Student: The target is an HD domain protein from Streptococcus, and the binder is a 64-residue minibinder.
Target sequence: MISKSNLDTLSKERKQFFQRWDQIDVEVRQVKRFEEAIDDLYGNAVFSLSQIENLPMNRMDAYDFDDILFSVQRNHHLLSLDIEDQRIELKKEEKAIEERLQNLQREYNQALDEEDRMN
Starting binder: MSESSKRDKKRKKRIFELILETFELLSDSLYKVIKRNGGKKIYKIYRKRFEKNEKSLSKIMKKI

Predicted complex (target, then binder):
């Protein structure tokens, strides 16, 4: 009874980590699609600003425009860093789940062996 | 897990703020630079291009 309850607990925990492992794959694909959307957005924004740069401007407006363009490109860079950080955190979690599942499998096998060897 | 959840919320806040600032920069460039320097005809042409950027930005902000 106690050994069977321990096996049930290990089995539930193992199932929860498998479900989380599958969810990480979903989240990795979502991060990739989000990155593509961000790159498309900032590519279009920079292209739009570059077309404006071809218009005649006085020196003060040209300076202000260059500052805007720089700030947009800086924001894209900072977003890219945050997206990469999210990717790294997902990779770390994936590895931790793999290690946890290996440990849970060993614990489950040990609990099975102990139950079988008890007379 | 609480630390991971707090880090995720902080990252989402930074992403939202950067996207919102970019929207404001695009709007400012359209109003201050194009309208003053390009006249009504040129303003109308580039206004449509920036409207596409605003729509894309709005869609991305909803995903956050």
């Amino acid at each position: 009874m106690i050994s069977k309850s321990n096996l049930d607990t290990l089995s539930k925990e193992r199932k929860q980590f498998f479900q989380r492992w599958d969810q990480i794959d979903v989240e990795v694909r979502q991060v990739k699609r989000f990155e593509e959307a961000i790159d498309d957005l900032y590519g279009n924004a920079v292209f739009s600003l570059s077309q404006i740069e071809n218009l005649p401007m006085n020196r003060m407006d040209a300076y202000d425009f260059d500052d805007i363009l720089f700030s947009v490109q800086r924001n894209h860079h900072l977003l890219s860093l945050d997206i990469e950080d999210q990717r790294i955190e997902l990779k770390k979690e994936e590895k931790a789940i793999e290690e946890r599942l290996q440990n849970l499998q060993r614990e489950y096998n040990q609990a099975l062996d102990e139950e079988d060897r008890m007379n | 897990m609480s630390e991971s959840s707090k880090r995720d919320k902080k990252r989402k806040k930074r992403i939202f703020e950067l996207i919102l600032e970019t929207f404001e920069l695009l709007s400012d460039s359209l109003y201050k630079v194009i309208k003053r320097n390009g006249g009504k005809k040129i303003y109308k042409i580039y206004r449509k291009r920036f409207e596409k950027n605003e729509k894309s930005l709005s869609k991305i902000m909803k995903k956050i």
Every structure and binding effect here is a computed estimate, not a measurement, and would need experiments to confirm it.

Student: Trial 1 makes Tyr46Phe/Arg49Gln in the binder's second helix. Tyr46 rests against the target's Gln51 and Ile52, and Arg49 only grazes Phe47 and Ser48. Gain, loss, or no real change in binding?

Tutor: A predicted loss, so the starting design remains the parent. The model gives no reliable placement for the new side chains, so the contacts can't explain the result or separate the two edits.

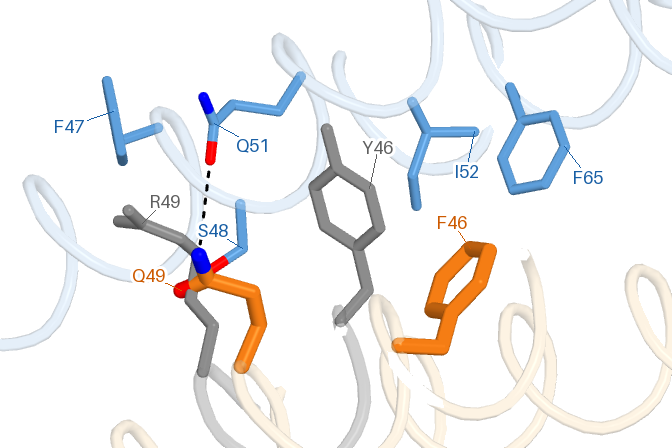
Tyr46Phe/Arg49Gln near target residues Phe47, Ser48, Gln51, Ile52 and Phe65, with the old side chains gray, the new ones orange and the target's residues blue. Throughout, dashed lines are the polar contacts of just the one model drawn; the text goes by what most predictions agree on, which may be fewer bonds.

Student: Trial 2 is Arg11Thr/Glu21Ala/Leu26Ile, all in helix 1. Arg11 lies along the target's Asp82 and Gln86, Glu21 sits loosely near Asn75, and Leu26 fills in against Ala45 and Leu49. Enhancing, neutral or detrimental?

Tutor: Detrimental, by prediction, and the parent stays. The pose is again uncertain. Thr11 gives up a positive charge beside an acidic residue, which may contribute, but the three edits can't be told apart.

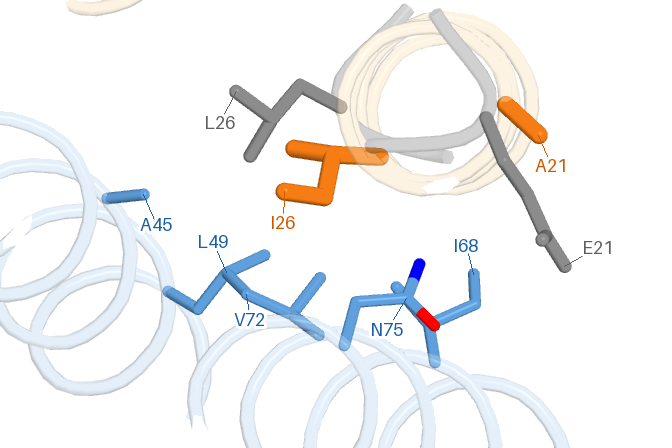
Leu26Ile and Glu21Ala, laid onto the earlier design's pose, near target residues Ala45, Leu49, Ile68, Val72 and Asn75.

Student: Trial 3 is Asp28Lys/Arg49Gln. Asp28, in helix 1, makes only slight contact with the target's Ile68, and Arg49 is still the loose neighbour of Phe47 and Ser48. How does the affinity compare with the parent's?

Tutor: Much higher, the model predicts, and both edits carry forward. Lys28 now lies against Ile68, Gln49 hydrogen-bonds to Ser48, and the binder's unchanged Lys32 reaches Asp64. Swapping an acid for a base probably suits a target surface with acids nearby, though Gln49 may share the credit.

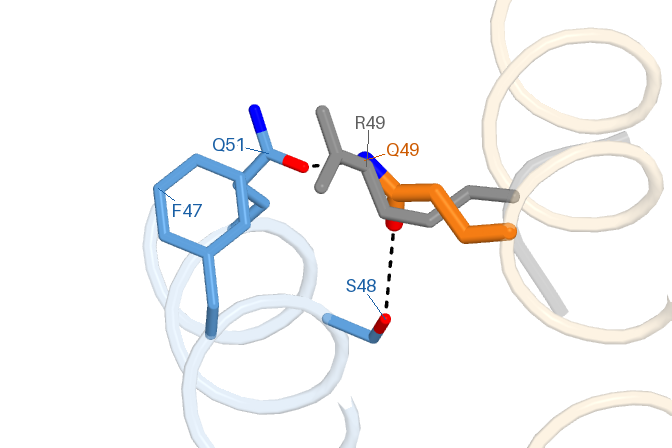
Arg49Gln beside target residues Phe47, Ser48 and Gln51.

Student: Trial 4 is Arg36Leu/Asn37Tyr/Tyr46Phe. Arg36, late in helix 1, has a salt bridge with the target's Asp61. Asn37 is just within reach of Leu55, and Tyr46 leans on Ser48 and Ile52. Is complex formation favoured or disfavoured?

Tutor: Favoured, according to the prediction, and all three edits join the parent. Leu36 covers Phe65 as well as Asp61. Tyr37 covers Leu55 and hydrogen-bonds to the backbone of Pro56, while Phe46 touches Gln51, Ile52 and Leu55. The added nonpolar contact may outweigh the lost salt bridge, but no single edit is isolated.

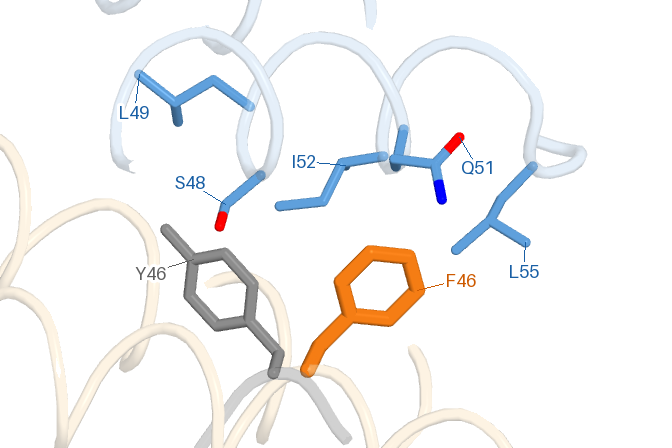
Tyr46Phe near target residues Ser48, Leu49, Gln51, Ile52 and Leu55.

Student: Trial 5 is Arg7Phe alone. Arg7, near the start of helix 1, forms salt bridges with the target's Asp85 and Glu89. What happens to the favourability of binding?

Tutor: It is predicted to be about unchanged, and the parent keeps Arg7. Phe7 finds no lasting contact. The binder's Arg11 trades its salt bridge with Asp85 for hydrogen bonds to Gln86 and the backbone of Asp82, which may offset the loss.

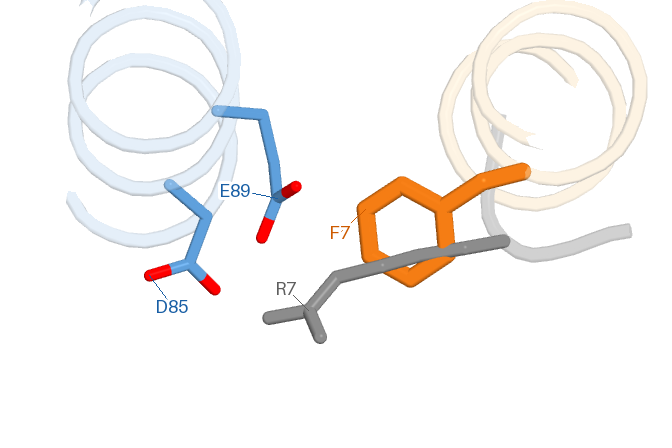
Arg7Phe beside target residues Asp85 and Glu89.

Student: Trial 6 is Ile15Asn/Phe46Trp/Ser56Met. Ile15, in helix 1, nestles among the target's Phe34, Leu79 and Asp82. In helix 2, Phe46 covers Gln51, Ile52 and Leu55, and Ser56 meets Leu41. Gain, loss or no change?

Tutor: A loss in the prediction, so the parent stands. Asn15 keeps only Leu79. Trp46 hydrogen-bonds to the backbone of Ser48 but leaves Gln51 and Leu55, while Met56 picks up Asp40 and Asn44. A polar Asn in a largely nonpolar spot is a plausible cost, though not an isolated one.

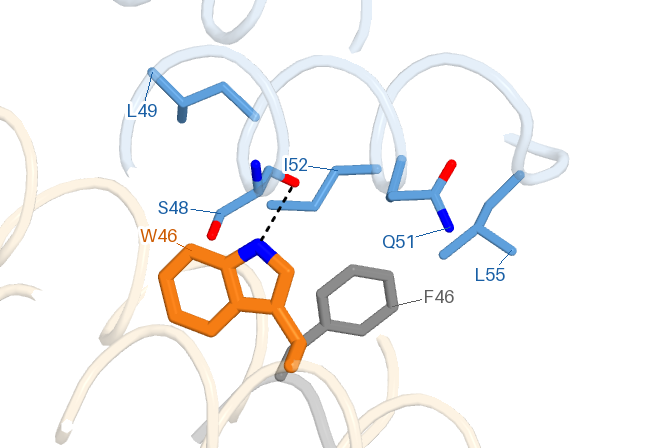
Phe46Trp near target residues Ser48, Leu49, Gln51, Ile52 and Leu55.

Student: Trial 7 is Leu18Lys/Leu25Ala/Val33Leu, along helix 1. Leu18 sits against the target's Asn75, Leu78 and Leu79; Leu25 against Ile68, Ser71 and Val72; Val33 against Ile52 and Phe65. How would you classify it?

Tutor: Strongly detrimental, as modelled, and the parent is unchanged. No dependable pose emerges. The likely trouble is a charge placed beside two leucines and a large side chain cut down to Ala, but the trial doesn't divide the blame.

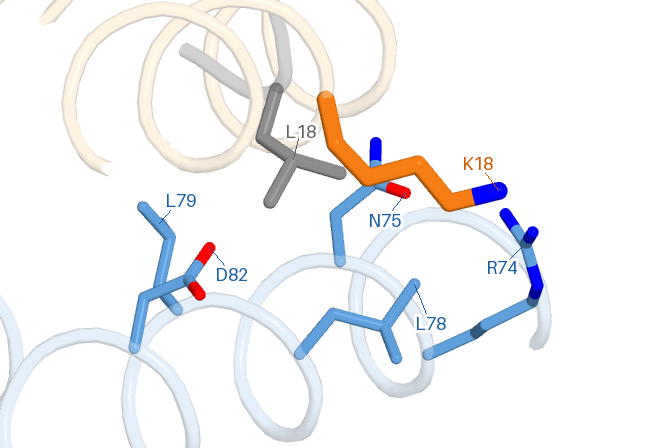
Leu18Lys, laid onto the earlier design's pose, near target residues Arg74, Asn75, Leu78, Leu79 and Asp82.

Student: Trial 8 is Phe50Met alone. Phe50, in helix 2, covers the target's Ser48, Leu49 and Ile52. Higher or lower affinity than the parent?

Tutor: Far lower, by prediction, so Phe50 stays. Met50 is left with a glancing contact to Ser48, and the binder's Phe46 shifts off Gln51 and Leu55. Since this is a single edit, the loss belongs to it; Met probably can't replace the broad aromatic face.

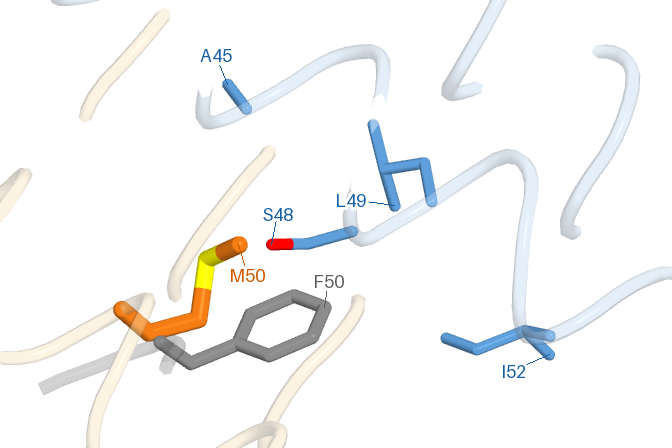
Phe50Met near target residues Ala45, Ser48, Leu49 and Ile52.

Student: Trial 9 is Arg11Lys/Leu36Asn. Arg11 touches the target's Asp82 and Gln86 and forms a salt bridge with Asp85. Leu36 covers Asp61 and Phe65. Favoured or disfavoured?

Tutor: Strongly disfavoured in the prediction; the parent holds. Lys11 keeps a hydrogen bond to Gln86 but no salt bridge, and Asn36 has only a faint contact with Asp61. The binder's Arg7 also loses its contacts with Asp85 and Glu89. Polar Asn is probably a poor partner for Phe65, but Lys11 may matter too.

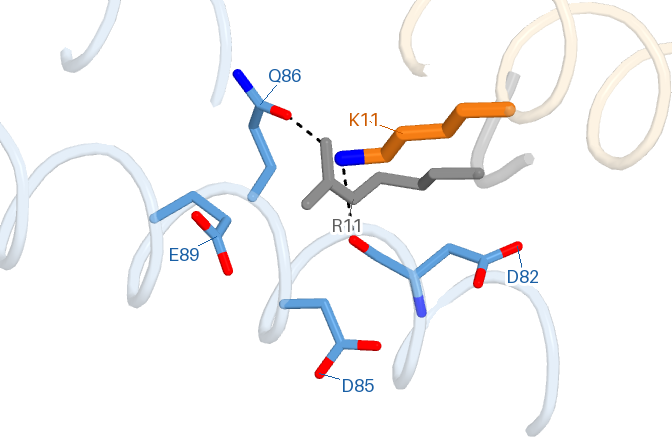
Arg11Lys near target residues Asp82, Asp85, Gln86 and Glu89.

Student: Trial 10 is Leu25Gln/Leu36Val/Leu57Phe. Leu25 faces the target's Ile68, Ser71 and Val72, Leu36 faces Asp61 and Phe65, and Leu57, in helix 2, meets Leu41. Does favourability go up or down?

Tutor: Down by a wide margin, the model predicts, and the parent remains. The pose can't be trusted in detail. Polar Gln25 facing Ile68 and Val72 is one plausible cause among three.

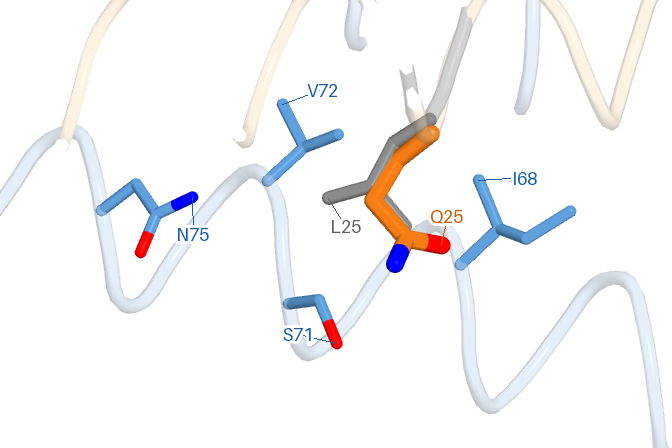
Leu25Gln near target residues Ile68, Ser71, Val72 and Asn75.

Student: Trial 11 is Ile42Met alone, in helix 2, where Ile42 rests on the target's Leu55. Gain, loss or neither?

Tutor: A predicted loss, so Ile42 stays. Met42 still meets Leu55, and the only other listed change is that the binder's Phe50 leaves Leu49. That hardly explains the result.

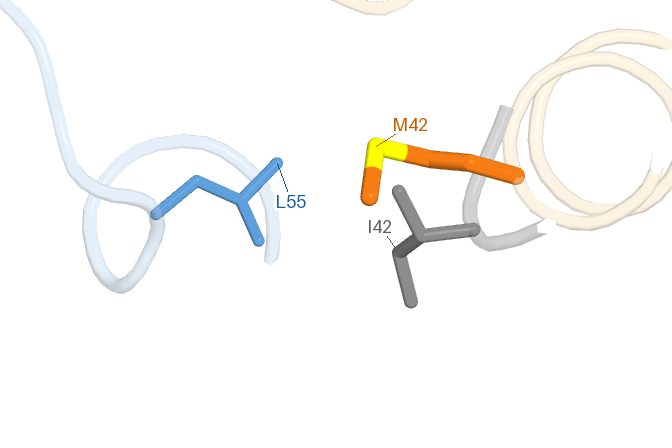
Ile42Met beside target residue Leu55.

Student: Trial 12 is Glu21Ser/Lys63Met. Glu21 hovers near the target's Asn75, and Lys63, near the end of helix 2, has no settled contact. Enhancing, neutral or detrimental?

Tutor: Enhancing, by prediction, and both edits enter the parent. Ser21 hydrogen-bonds to Asn75, and Met63 covers Arg33, Phe34 and Ala37. Nonpolar Met probably suits Phe34 and Ala37 better than charged Lys does, but the two edits are tested only together.

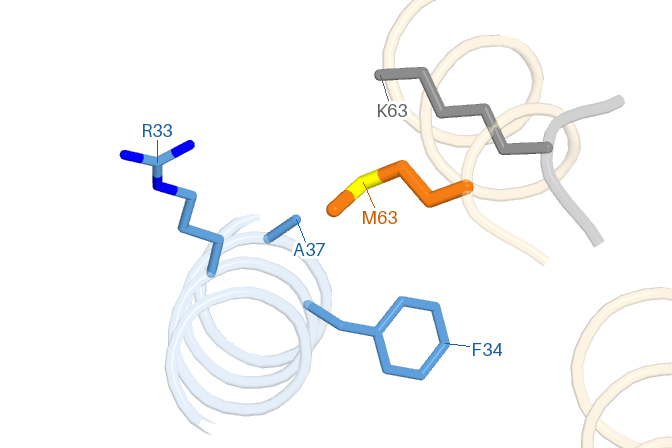
Lys63Met near target residues Arg33, Phe34 and Ala37.

Student: Trial 13 is Arg11Thr/Ser29Leu. Arg11 again serves Asp82, Asp85 and Gln86 on the target, and Ser29, in helix 1, touches Ile68. How does affinity compare?

Tutor: Lower than the parent's, in the model, so neither edit is kept. Leu29 gains Leu49, Ile52 and Phe65 but leaves Ile68. Thr11 holds only Asp82. Losing the positive charge near the acids may outweigh Leu29's new contacts.

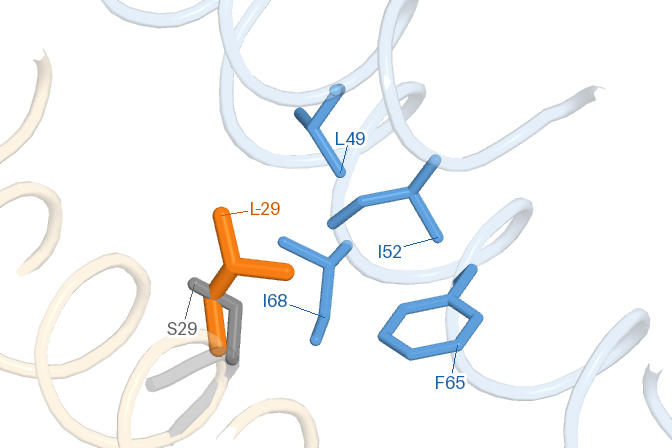
Ser29Leu near target residues Leu49, Ile52, Phe65 and Ile68.

Student: Trial 14 is Arg7Ala/Arg14Glu. Arg7 has a salt bridge with the target's Glu89, and Arg14 has one with Asp82. Favoured or disfavoured?

Tutor: Heavily disfavoured, as predicted, and the parent stays. Ala7 makes no steady contact, and Glu14 sets a negative charge close to Asp82. That repulsion is the likelier culprit, since Arg7Phe alone made little predicted difference.

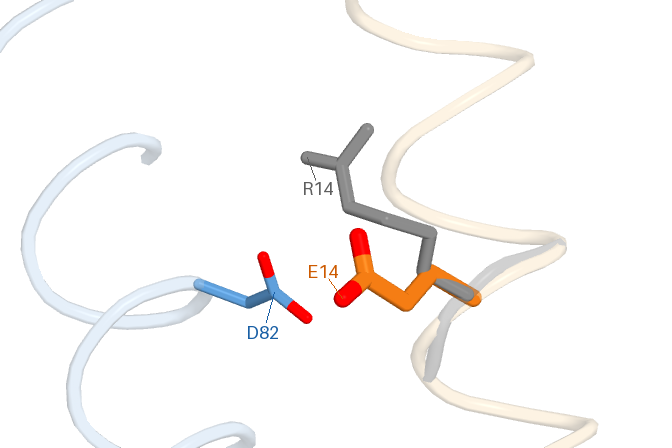
Arg14Glu beside target residue Asp82.

Student: Trial 15 is Arg7Gln/Leu25Trp/Leu26Val. Arg7 pairs with the target's Glu89, Leu25 covers Ile68, Ser71 and Val72, and Leu26 meets Ala45. Up or down?

Tutor: Down, the prediction says, and the parent is unchanged. Gln7 has no lasting contact, Trp25 moves to Ser71 and Asn75, and Val26 touches Ala45 and Leu49. Ser21 also loses its hydrogen bond to Asn75. Bulky Trp may fit poorly here, though the edits aren't separated.

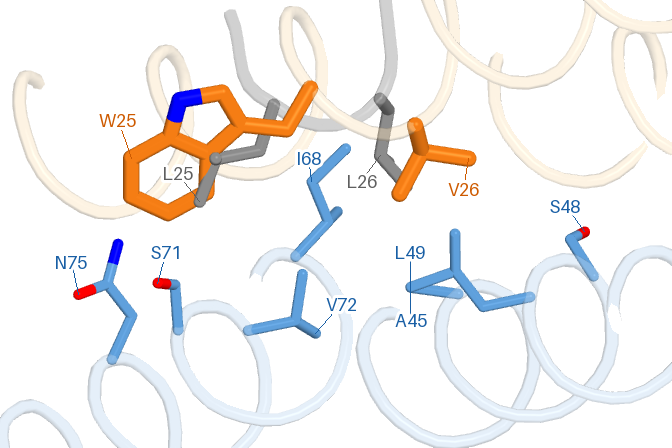
Leu25Trp/Leu26Val near target residues Ala45, Ser48, Leu49, Ile68, Ser71, Val72 and Asn75.

Student: Trial 16 is Ser21Thr/Ile42Thr. Ser21 hydrogen-bonds to the target's Asn75, and Ile42 rests on Leu55. Gain or loss?

Tutor: A large predicted loss; the parent stands. Thr21 keeps only a loose contact with Asn75, and Thr42 has no steady one. Replacing nonpolar Ile42 with a more polar residue probably hurts, but Thr21 could share the blame.

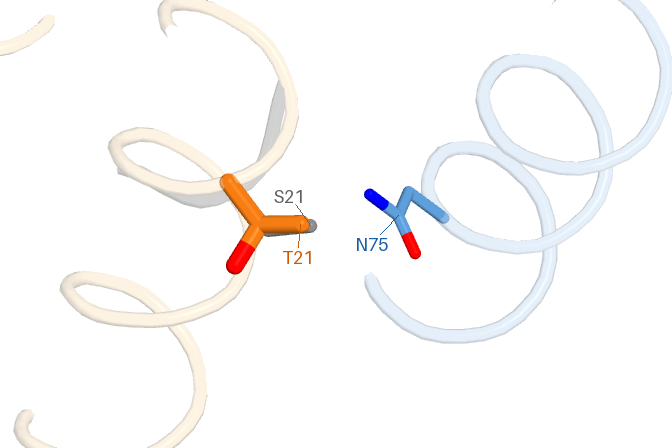
Ser21Thr beside target residue Asn75.

Student: Trial 17 is Leu57Ile alone. Leu57, in helix 2, meets the target's Leu41. How would you classify it?

Tutor: Enhancing, by prediction, and Ile57 joins the parent. It still meets Leu41. Elsewhere the binder's Leu26 gains Leu49 and Ser29 gains Phe65, while Phe50 leaves Ile52. The contacts don't clearly show why this helps.

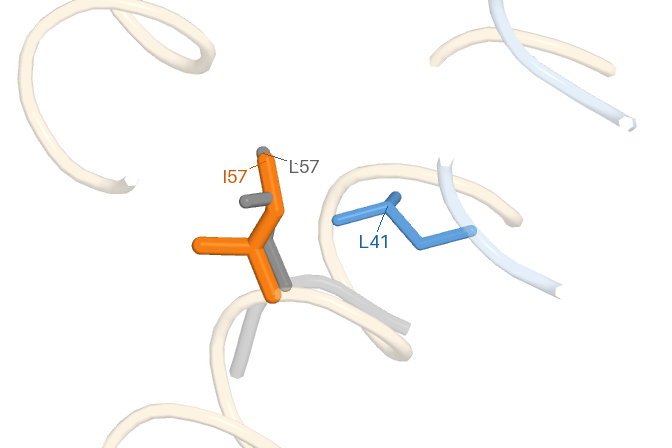
Leu57Ile beside target residue Leu41.

Student: Trial 18 is Leu36Ile/Asn53Leu. Leu36 covers the target's Asp61 and Phe65, and Asn53, in helix 2, skims Leu41, Asn44, Ala45 and Ser48. Higher or lower affinity?

Tutor: Roughly the same, in the prediction, so the parent is kept. Ile36 holds Asp61 but loses Phe65, while Leu53 settles on Asn44 and Ala45. Gains and losses may simply cancel.

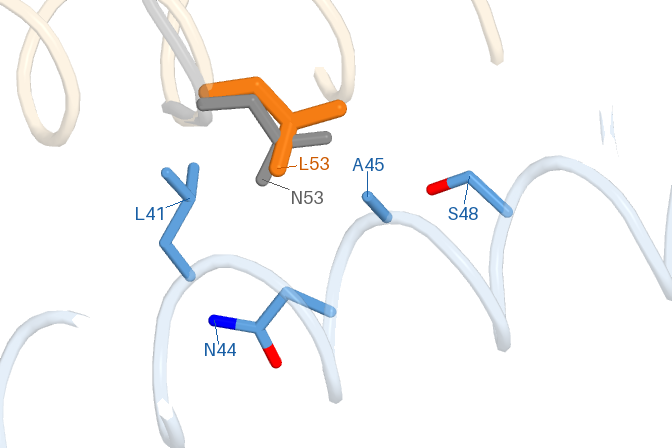
Asn53Leu near target residues Leu41, Asn44, Ala45 and Ser48.

Student: Which design is best overall?

Tutor: The parent set in trial 17, predicted to bind far better than the start. It carries Glu21Ser, Asp28Lys, Arg36Leu, Asn37Tyr, Tyr46Phe, Arg49Gln, Leu57Ile and Lys63Met.
Final binder: MSESSKRDKKRKKRIFELILSTFELLSKSLYKVIKLYGGKKIYKIFRKQFEKNEKSISKIMKMI

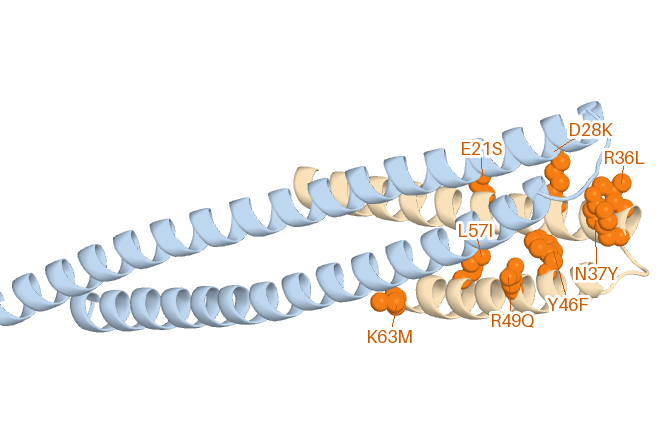
The whole final complex, with the target pale blue, the binder pale orange and the side chains that differ from the start shown as orange spheres.

Student: So what does this target want from a binder?

Tutor: The predictions favor a basic start to helix 1, facing the target's Asp82, Asp85 and Glu89. Arg14 pairs with Asp82, and an acid there looks risky. Arg11 is worth keeping: Thr and Lys appear only in losing trials, though always with other edits. Position 7 seems more forgiving, since Phe alone changes little.

Student: And further along that helix?

Tutor: Nonpolar side chains at 15, 18, 25 and 26 line the target's Phe34, Leu79, Ile68 and Ala45. Polar, shrunken or oversized replacements there all sit in losing combinations. Ser21 can hydrogen-bond to Asn75, and Lys28 appears better than Asp. Leu36 and Tyr37 cover Phe65 and Leu55; Ile36 seems tolerable, but Asn36 is doubtful.

Student: What about helix 2?

Tutor: Phe50 has the clearest support, because Met alone costs a great deal. Ile42 also beats Met in a direct test, and Ile57 beats Leu. Phe46, Gln49 and Met63 belong to improved designs, but their separate shares are unknown. Overall, the predictions favor positive charge by the acids, nonpolar bulk against the greasy patches, and caution about polar groups in those patches.